The starting design was an 82-residue helical minibinder, modelled with its first helix lying against a largely helical face of a bacterial deoxyadenosine/deoxycytidine kinase. All structures here were computed, and each mutation's effect was inferred from the predicted interface rather than measured.

Target sequence: MLNLVTHPEYIKTENEGNLFITVAGNVGAGKSTLTKMLGEKLNFKTHFEKVDTNPYLDDFYTDQEKWGFHLQLYFLAQRFKQQKEISCNGFDNIQDRSIYEDVEIFAKSLYENGKMNKRDFETYTELFYDMIPYLKKPDLMIYLTGSIDSIISRINTRGRDMEKRVSKDYWENLHRRYDHWIKNYKESPVLYVNIDEVDIIENPHHLDIIASKVLDILKLNKAI

Starting binder: SRRRRRKSLMRALLILFVSFFLMGFDDDDANMAAEILRRFARKNGFTLPPEFVAFMDMPPSSATDEEKAEAFRLRREIRDAL

Predicted starting complex, target first:
């Protein structure tokens, strides 16, 4: 159900009253729901992905190769703004996805699938590396892991109409990319939450279990 | 090619900075973003057009309605040019 992975290169810092949790996982894994419900339970400020505000989104669905670079740069700007706020707002924060996924999952996928050329991808990743020193690293990443069958089932049941129209092959490729990425992610401890066994909508007490584990990991003395 | 590289760099800088500006960064965040982009341009041997530098140096808090409209126009022109 829950599994914590810690890497020796983590530098644990004491940061009273300014904790940063990010929630990662494929589309349909339940990131937004967990971010909202856990944020409310822990009294953390919540931050969500605003996909529908990207001015290049409709263009991208028309011609991915032409518009993928524009789309990803706008998301990079949007994510930087969000994580800069998180770095400086003086609150405990929980975020749905992070700048790391924007680069390592989404931009990288476009490049490897021929929807972004090498020059553009290298420009994008160089900008990313110039930007991240100005941002706080997560104190914890909560990763929603699970079988591809569970993810597709949740997309079909709970997904947005746009997500339901995307090919199964796309979700399978994204699933593999997430699995490879998270195994090499070393910027924070990772709490794995297995969605094959966890469903906070169907079993609300699963949220209490997650919240208790998070507080223990972060050594928080909070009334839940 | 170098010409294609410069086009990629210019597109990246325009999209990124106009996005920051329209998202309502405060003056300190806008200065940080502008510094990141200037450093990026220098690293890549790219000279920013003077009109773009002037736009980057304009504090968001002092931007007039005309200057905000210019930012929206630039975003549309980037879209339409492609």
């Amino acid at each position: 159900m829950l599994n914590l992975v810690t890497h020796p290169e983590y530098i644990k810092t004491e940061n009273e009253g300014n904790l940063f949790i990010t929630v990662a996982g494929n589309v349909g894994a339940g990131k937004s729901t967990l971010t909202k419900m856990l944020g409310e339970k822990l009294n953390f400020k919540t931050h969500f992905e605003k996909v529908d505000t990207n001015p290049y989104l409709d263009d991208f669905y028309t011609d991915q190769e032409k518009w993928g670079f524009h789309l990803q740069l706008y998301f990079l700007a949007q994510r930087f703004k969000q994580q800069k706020e998180i770095s400086c707002n003086g609150f405990d924060n929980i975020q749905d996805r992070s700048i790391y996924e924007d680069v390592e999952i989404f931009a990288k996928s476009l490049y490897e699938n021929g929807k972004m050329n090498k020059r553009d991808f290298e420009t994008y990743t160089e900008l990313f590396y110039d930007m991240i020193p100005y941002l706080k690293k997560p104190d914890l990443m909560i990763y929603l892991t699970g079988s591809i069958d569970s993810i597709i089932s949740r997309i079909n049941t709970r997904g947005r109409d746009m997500e339901k129209r995307v090919s199964k092959d796309y979700w399978e490729n994204l699933h593999r990319r997430y699995d490879h990425w998270i195994k090499n992610y070393k910027e924070s401890p990772v709490l794995y939450v297995n969605i094959d066994e966890v469903d906070i909508i169907e079993n609300p007490h699963h949220l209490d279990i997650i919240a208790s584990k998070v507080l223990d990991i972060l050594k928080l003395n909070k009334a839940i | 090619s170098r010409r294609r590289r410069r086009k990629s760099l210019m597109r990246a800088l325009l999209i990124l900075f106009v996005s920051f500006f329209l998202m309502g960064f405060d003056d300190d965040d806008a200065n940080m973003a502008a510094e990141i982009l200037r450093r990026f341009a220098r690293k890549n041997g790219f000279t920013l057009p003077p009109e773009f530098v002037a736009f980057m140096d304009m504090p968001p808090s002092s931007a007039t309605d005309e200057e905000k409209a210019e930012a929206f126009r630039l975003r549309r022109e980037i879209r339409d040019a492609l």

On the binder's first helix, Ala12, Ile15, Leu16, Ser19, Phe20 and Met23 covered a mostly hydrophobic target patch that included Phe69, Leu73, Tyr74, Ala77 and Phe80. Binder Ser8 and Arg11 made polar contacts with target Asp120. The second helix ran from target Lys84 across to Glu126, while the fourth sat by target Pro55, Asp59 and Trp67.

The predicted effect of R79E on affinity was beneficial. On the binder's fourth helix, Arg79 had formed a salt bridge with target Asp59 and leaned on Trp67. Glu79 instead lay against target His70 and hydrogen-bonded to it, while binder Phe72 replaced Arg75 against target Pro55. A carboxylate can accept a hydrogen bond from a histidine ring, which may have been worth more than the old ion pair. This variant became the running best.

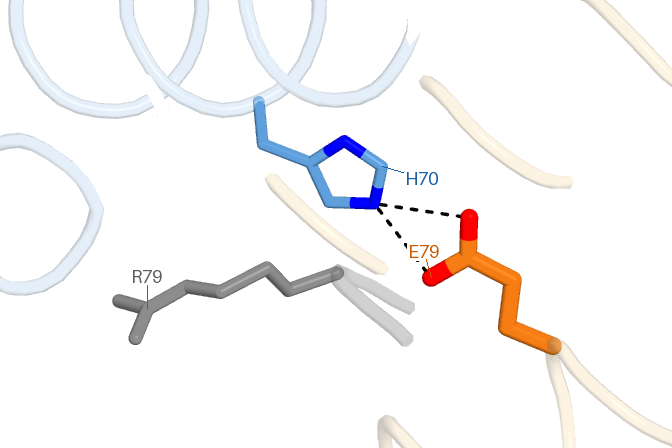
R79E beside target His70, with the old binder laid onto the new pose, the old side chain gray, the new one orange and the target residue blue. Dashes in these pictures mark polar contacts in a single prediction; some don't hold up in repeat predictions, and the text doesn't count them.

Set against the running best, D29V had far inferior predicted binding. Asp29, on the binder's second helix, had paired with target Lys84, and with valine there the complex could not be placed reliably. Valine removes the charge and is a poor helix former, so either could have contributed.

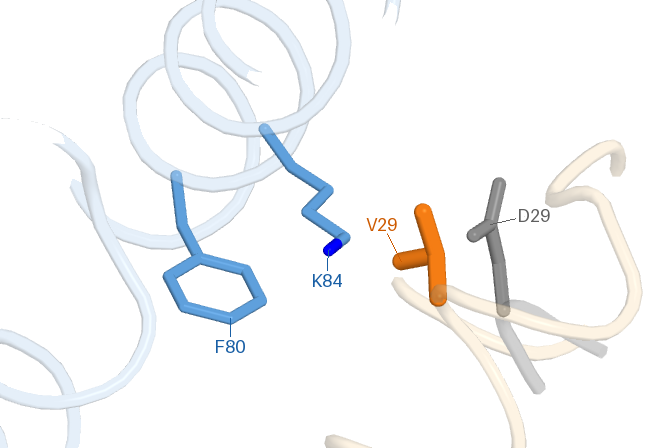
D29V with target Phe80 and Lys84.

S1Y sent predicted affinity down. The binder's N-terminal serine had only grazed target Arg119. Tyrosine gained a hydrogen bond to target Glu122, but binder Ser8 lost its bond to target Thr123. A new bond at a flexible chain end may have been poor compensation for one within the helix.

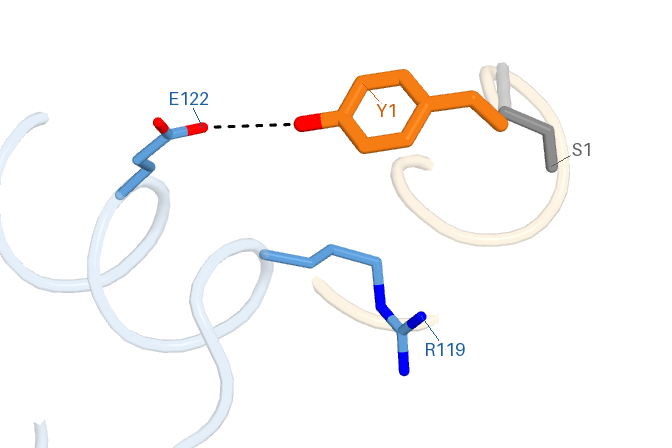
S1Y with target Arg119 and Glu122.

With S8L in place, the binder was expected to bind worse. Ser8 had hydrogen-bonded to target Asp120 and Thr123, whereas leucine simply rested against Arg119. Binder Asp29 picked up a salt bridge to target Lys81, but that apparently did not make up for losing a small hydroxyl suited to this polar spot.

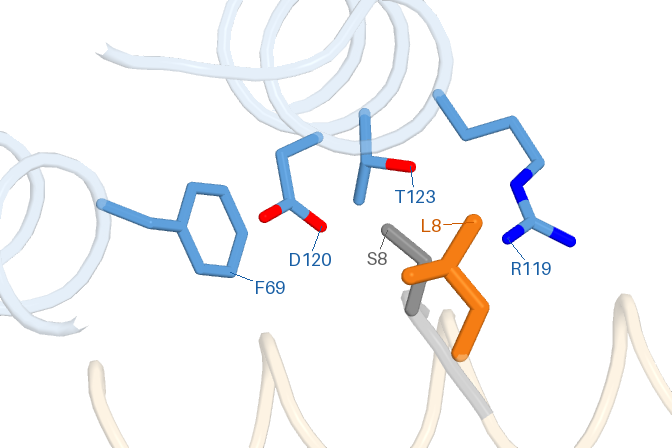
S8L with target Phe69, Arg119, Asp120 and Thr123.

When E79L was introduced, the computed verdict was impaired binding. Leucine still touched target His70 but could not hydrogen-bond to it. Binder Ile15 also lost contact with target Phe69, as did binder Phe72 with target Tyr56. Nonpolar contact alone seemed unable to replace the glutamate.

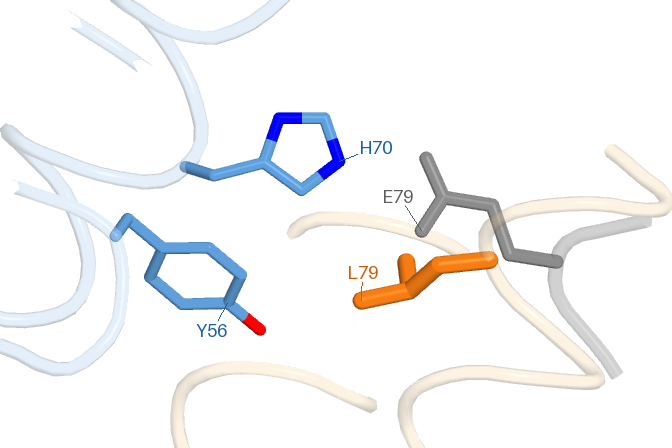
E79L with target Tyr56 and His70.

Variant A12F showed a large decrease in predicted affinity relative to the running best. Ala12 had tucked its methyl group against target Phe69 and Leu73, and the phenylalanine variant had no dependable binding mode. The helices probably approached too closely here to admit a ring.

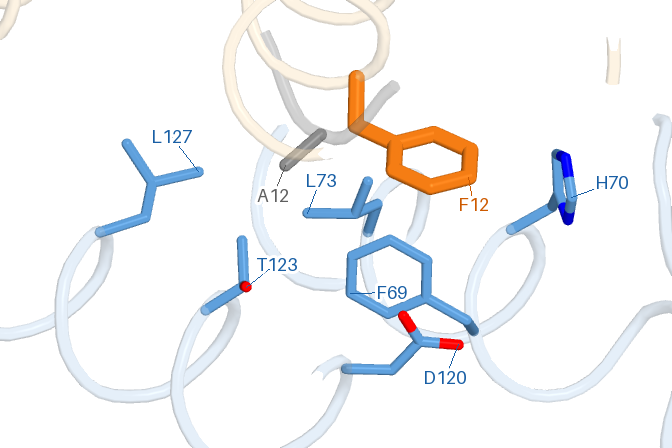
A12F among target Phe69, His70, Leu73, Asp120, Thr123 and Leu127.

The modelled effect of M23F on affinity was strongly detrimental. Met23, near the end of the first helix, had nestled among target Tyr74, Ala77, Gln78 and Lys81. The variant's placement was uncertain, but a rigid ring may have been unable to follow a space that flexible methionine fitted, even though both are hydrophobic.

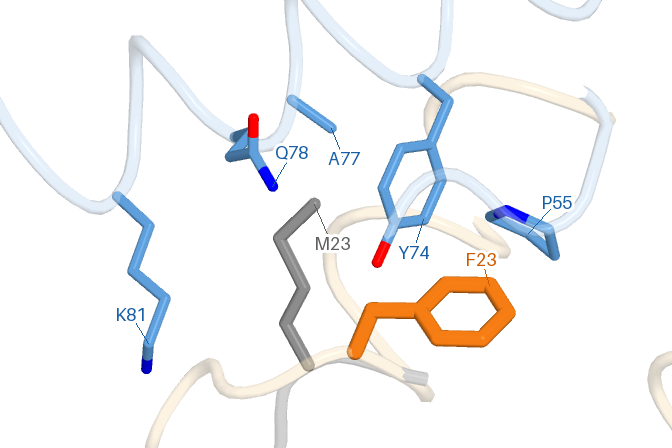
M23F laid onto the earlier design's pose, with target Pro55, Tyr74, Ala77, Gln78 and Lys81.

Compared with the running best, L9R was far superior in predicted binding. Leu9, on the first helix, had hardly reached target Thr123. Arginine lay along that threonine, hydrogen-bonded to it and formed a salt bridge with target Glu126. Meanwhile, binder Arg5 gave up Glu126 and settled against target Arg119. A long, positive side chain likely suited this polar, acidic edge much better than leucine. L9R was carried forward with R79E.

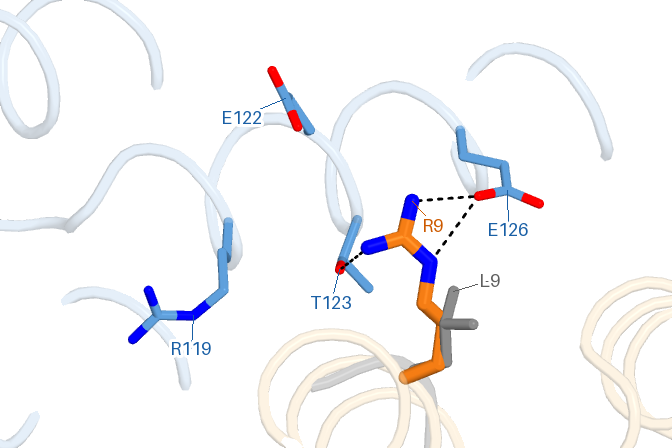
L9R with target Arg119, Glu122, Thr123 and Glu126.

S19P sent computed affinity sharply down. Proline kept serine's contact with target Tyr74 and added Ala77, but binder Met23, a turn away, lost its hold on target Ala77, Gln78 and Lys81. Proline lacks the backbone NH needed for helical hydrogen bonding, so it probably distorted the first helix and displaced the methionine.

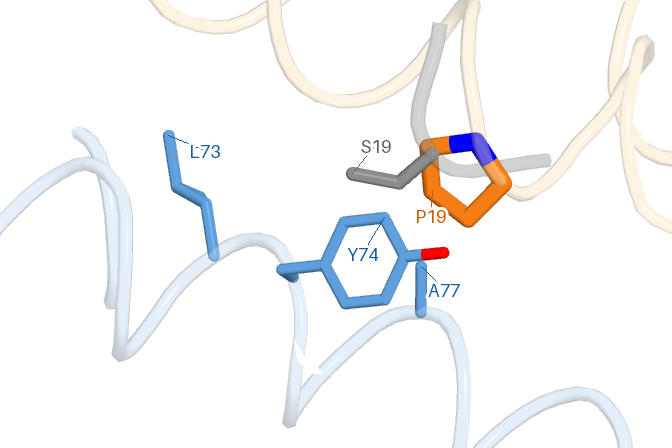
S19P with target Leu73, Tyr74 and Ala77.

Carrying I15Y, the binder was predicted to bind much worse. Ile15 had sat among target Tyr56, Phe69, His70 and Leu73. Tyrosine retained Tyr56 and Leu73, even hydrogen-bonding to the former, but let go of Phe69 and His70. Binder Arg4, Ser8 and Arg11 also lost contacts, suggesting that the larger side chain unseated the start of the helix.

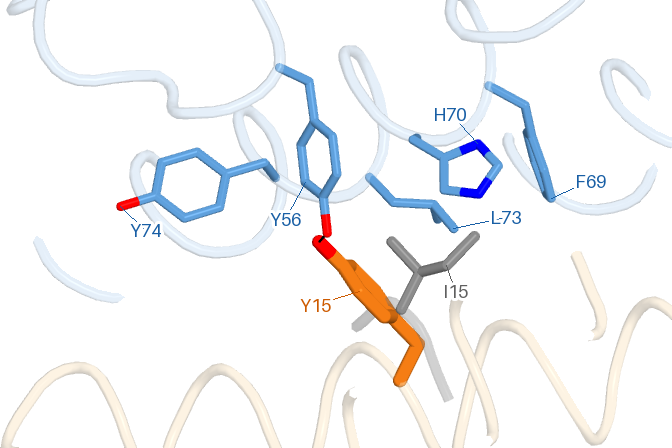
I15Y among target Tyr56, Phe69, His70, Leu73 and Tyr74.

For I15K, the predicted verdict was severely impaired binding. Isoleucine's fit in that same cluster gave way to a complex with no trustworthy arrangement. Burying a charge among aromatic and aliphatic groups is costly, and together with I15Y this pointed to a need for a compact, nonpolar residue.

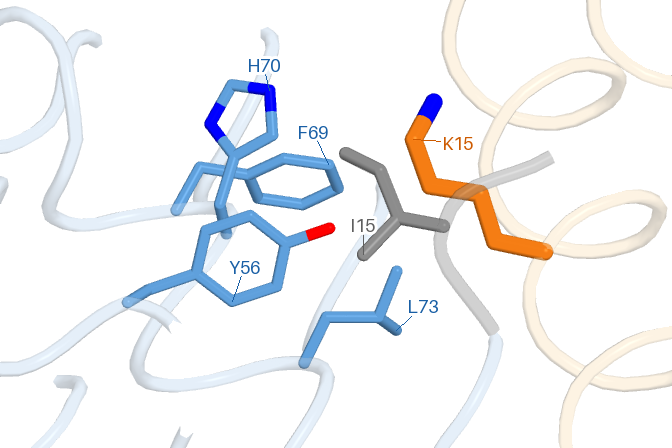
I15K among target Tyr56, Phe69, His70 and Leu73.

Variant E79H had greatly decreased modelled affinity relative to the running best. Glu79 had hydrogen-bonded to target His70, and no reliable pose emerged to show what histidine did instead. Although it can hydrogen-bond, its shorter, mostly neutral side chain may have failed to reproduce the carboxylate's geometry.

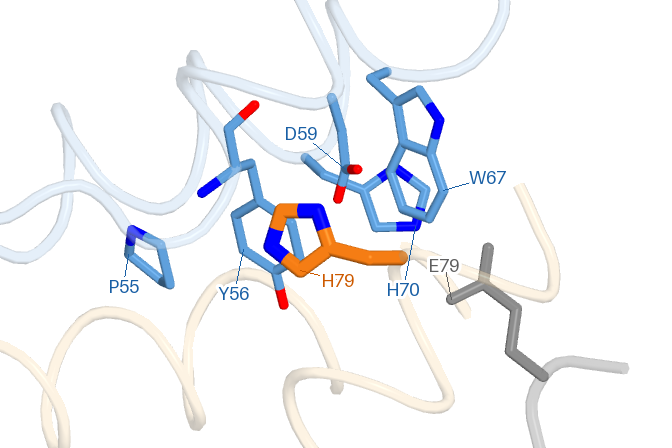
E79H laid onto the earlier design's pose, with target Pro55, Tyr56, Asp59, Trp67 and His70.

The expected effect of E79D on affinity was highly detrimental. Aspartate kept the charge but only brushed target His70, without glutamate's hydrogen bond. Farther away, binder Arg5 lost target Arg119, and binder Asp29 lost its salt bridge to target Lys84. Aspartate is one methylene shorter, so reach appeared to matter here as well as charge.

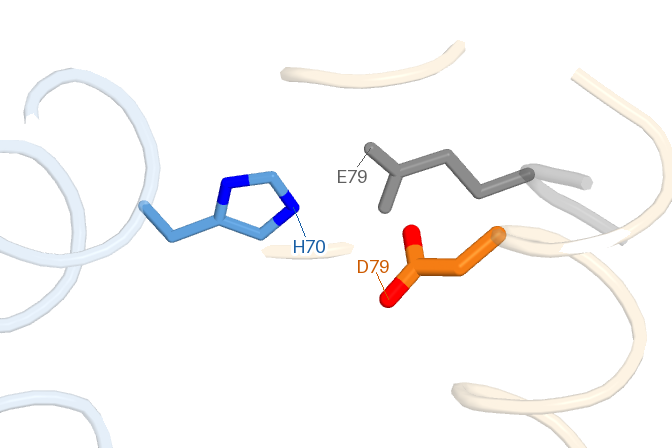
E79D beside target His70.

Weighed against the running best, F40L was far inferior in computed binding. Phe40, on the second helix, had covered target Glu126 and Leu127. Leucine touched Leu127 and Asp130 instead, and the bridge from binder Asp29 to target Lys84 disappeared. The broad ring may have helped position this helix, though these modest contact changes did not fully explain so large a drop.

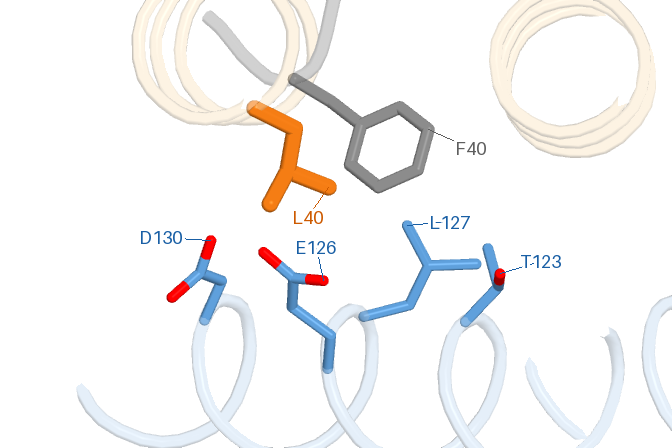
F40L with target Thr123, Glu126, Leu127 and Asp130.

A12T took predicted affinity steeply down. Alanine had sat against target Phe69 in the running best, whereas the threonine variant found no convincing placement. Threonine is only modestly larger, but it is polar and branched close to the backbone. As with A12F, the likeliest reading was that there was very little spare room.

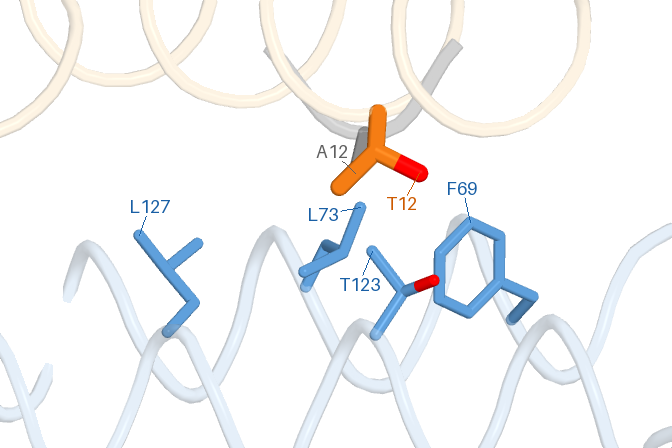
A12T with target Phe69, Leu73, Thr123 and Leu127.

With M23R in place, the binder was expected to bind far worse. Methionine had fitted between target Tyr74, Ala77, Gln78 and Lys81, and the arginine complex was too uncertain to interpret. Arginine is flexible, but its bulky positive tip was probably unwelcome in a partly nonpolar site beside a lysine.

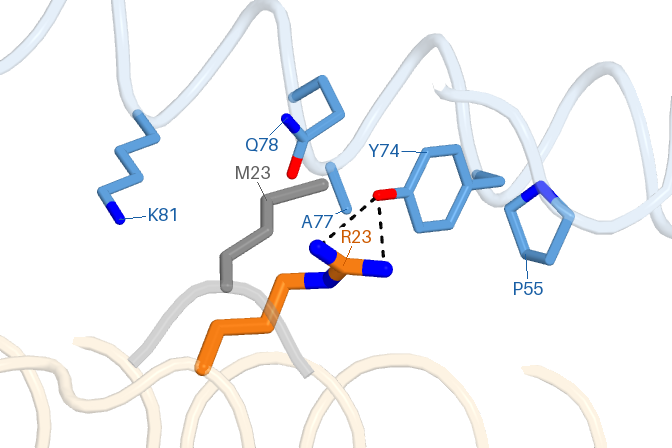
M23R with target Pro55, Tyr74, Ala77, Gln78 and Lys81.

When F25D was introduced, the computed verdict was improved binding. Phe25, in the loop after the binder's first helix, had rested against target Lys81, and aspartate turned that contact into a salt bridge. Elsewhere, binder Met32 lost contact with target Lys84 and Tyr134, while binder Arg76 met target Trp67, at the price of approaching the like-charged Lys66. Pairing with the lysine's charge plausibly outweighed these costs. F25D joined R79E and L9R in the running best.

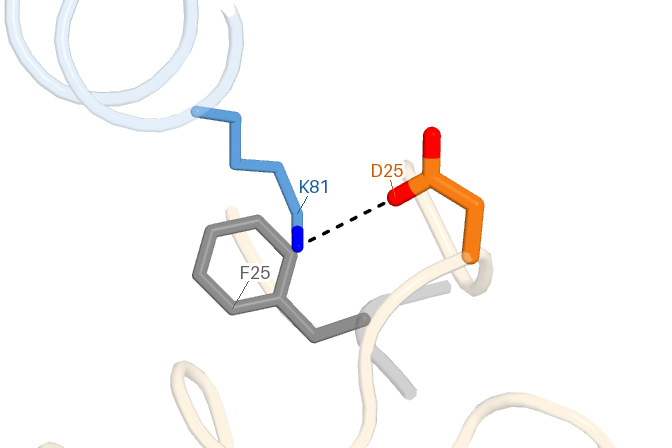
F25D beside target Lys81.

M23R, now made on this updated background, greatly decreased predicted affinity relative to the running best. Methionine had held the same target contacts as before, and arginine again left the pose unresolved. The nearby acid at binder position 25 evidently did not make the site tolerant of arginine.

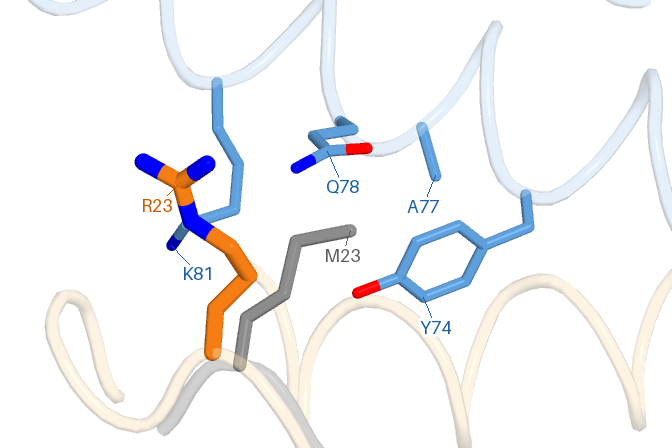
M23R with target Tyr74, Ala77, Gln78 and Lys81.

The best design overall combined L9R, F25D and R79E. It had a confidently modelled interface and was predicted to bind far better than the start.

Final binder: SRRRRRKSRMRALLILFVSFFLMGDDDDDANMAAEILRRFARKNGFTLPPEFVAFMDMPPSSATDEEKAEAFRLRREIEDAL

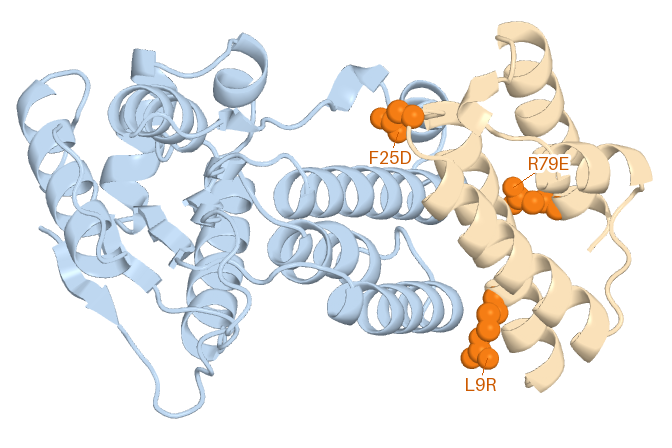
The whole final complex, with the target pale blue, the binder pale orange and the side chains changed by L9R, F25D and R79E as orange spheres.

For this target, the predictions favored an unbroken first helix with a closely fitted nonpolar core: tiny Ala12 against target Phe69 and Leu73, compact Ile15 by target Tyr56 and His70, and flexible Met23 between target Tyr74 and Lys81. Around that core, they favored polar side chains matched to their partners. These were binder Ser8 with target Asp120 and Thr123, binder Arg9 with target Glu126, binder Asp25 and Asp29 with target Lys81 and Lys84, and binder Glu79, long enough to reach target His70. Phenylalanine was also preferred to leucine at binder position 40, although it was not among the final design's main contacts.

On the binder, the predictions argued against extra bulk at position 12, rings or positive charges at 15 and 23, proline at 19, tyrosine at the N-terminus, and hydrophobic replacements for the polar residues at 8, 29 and 79.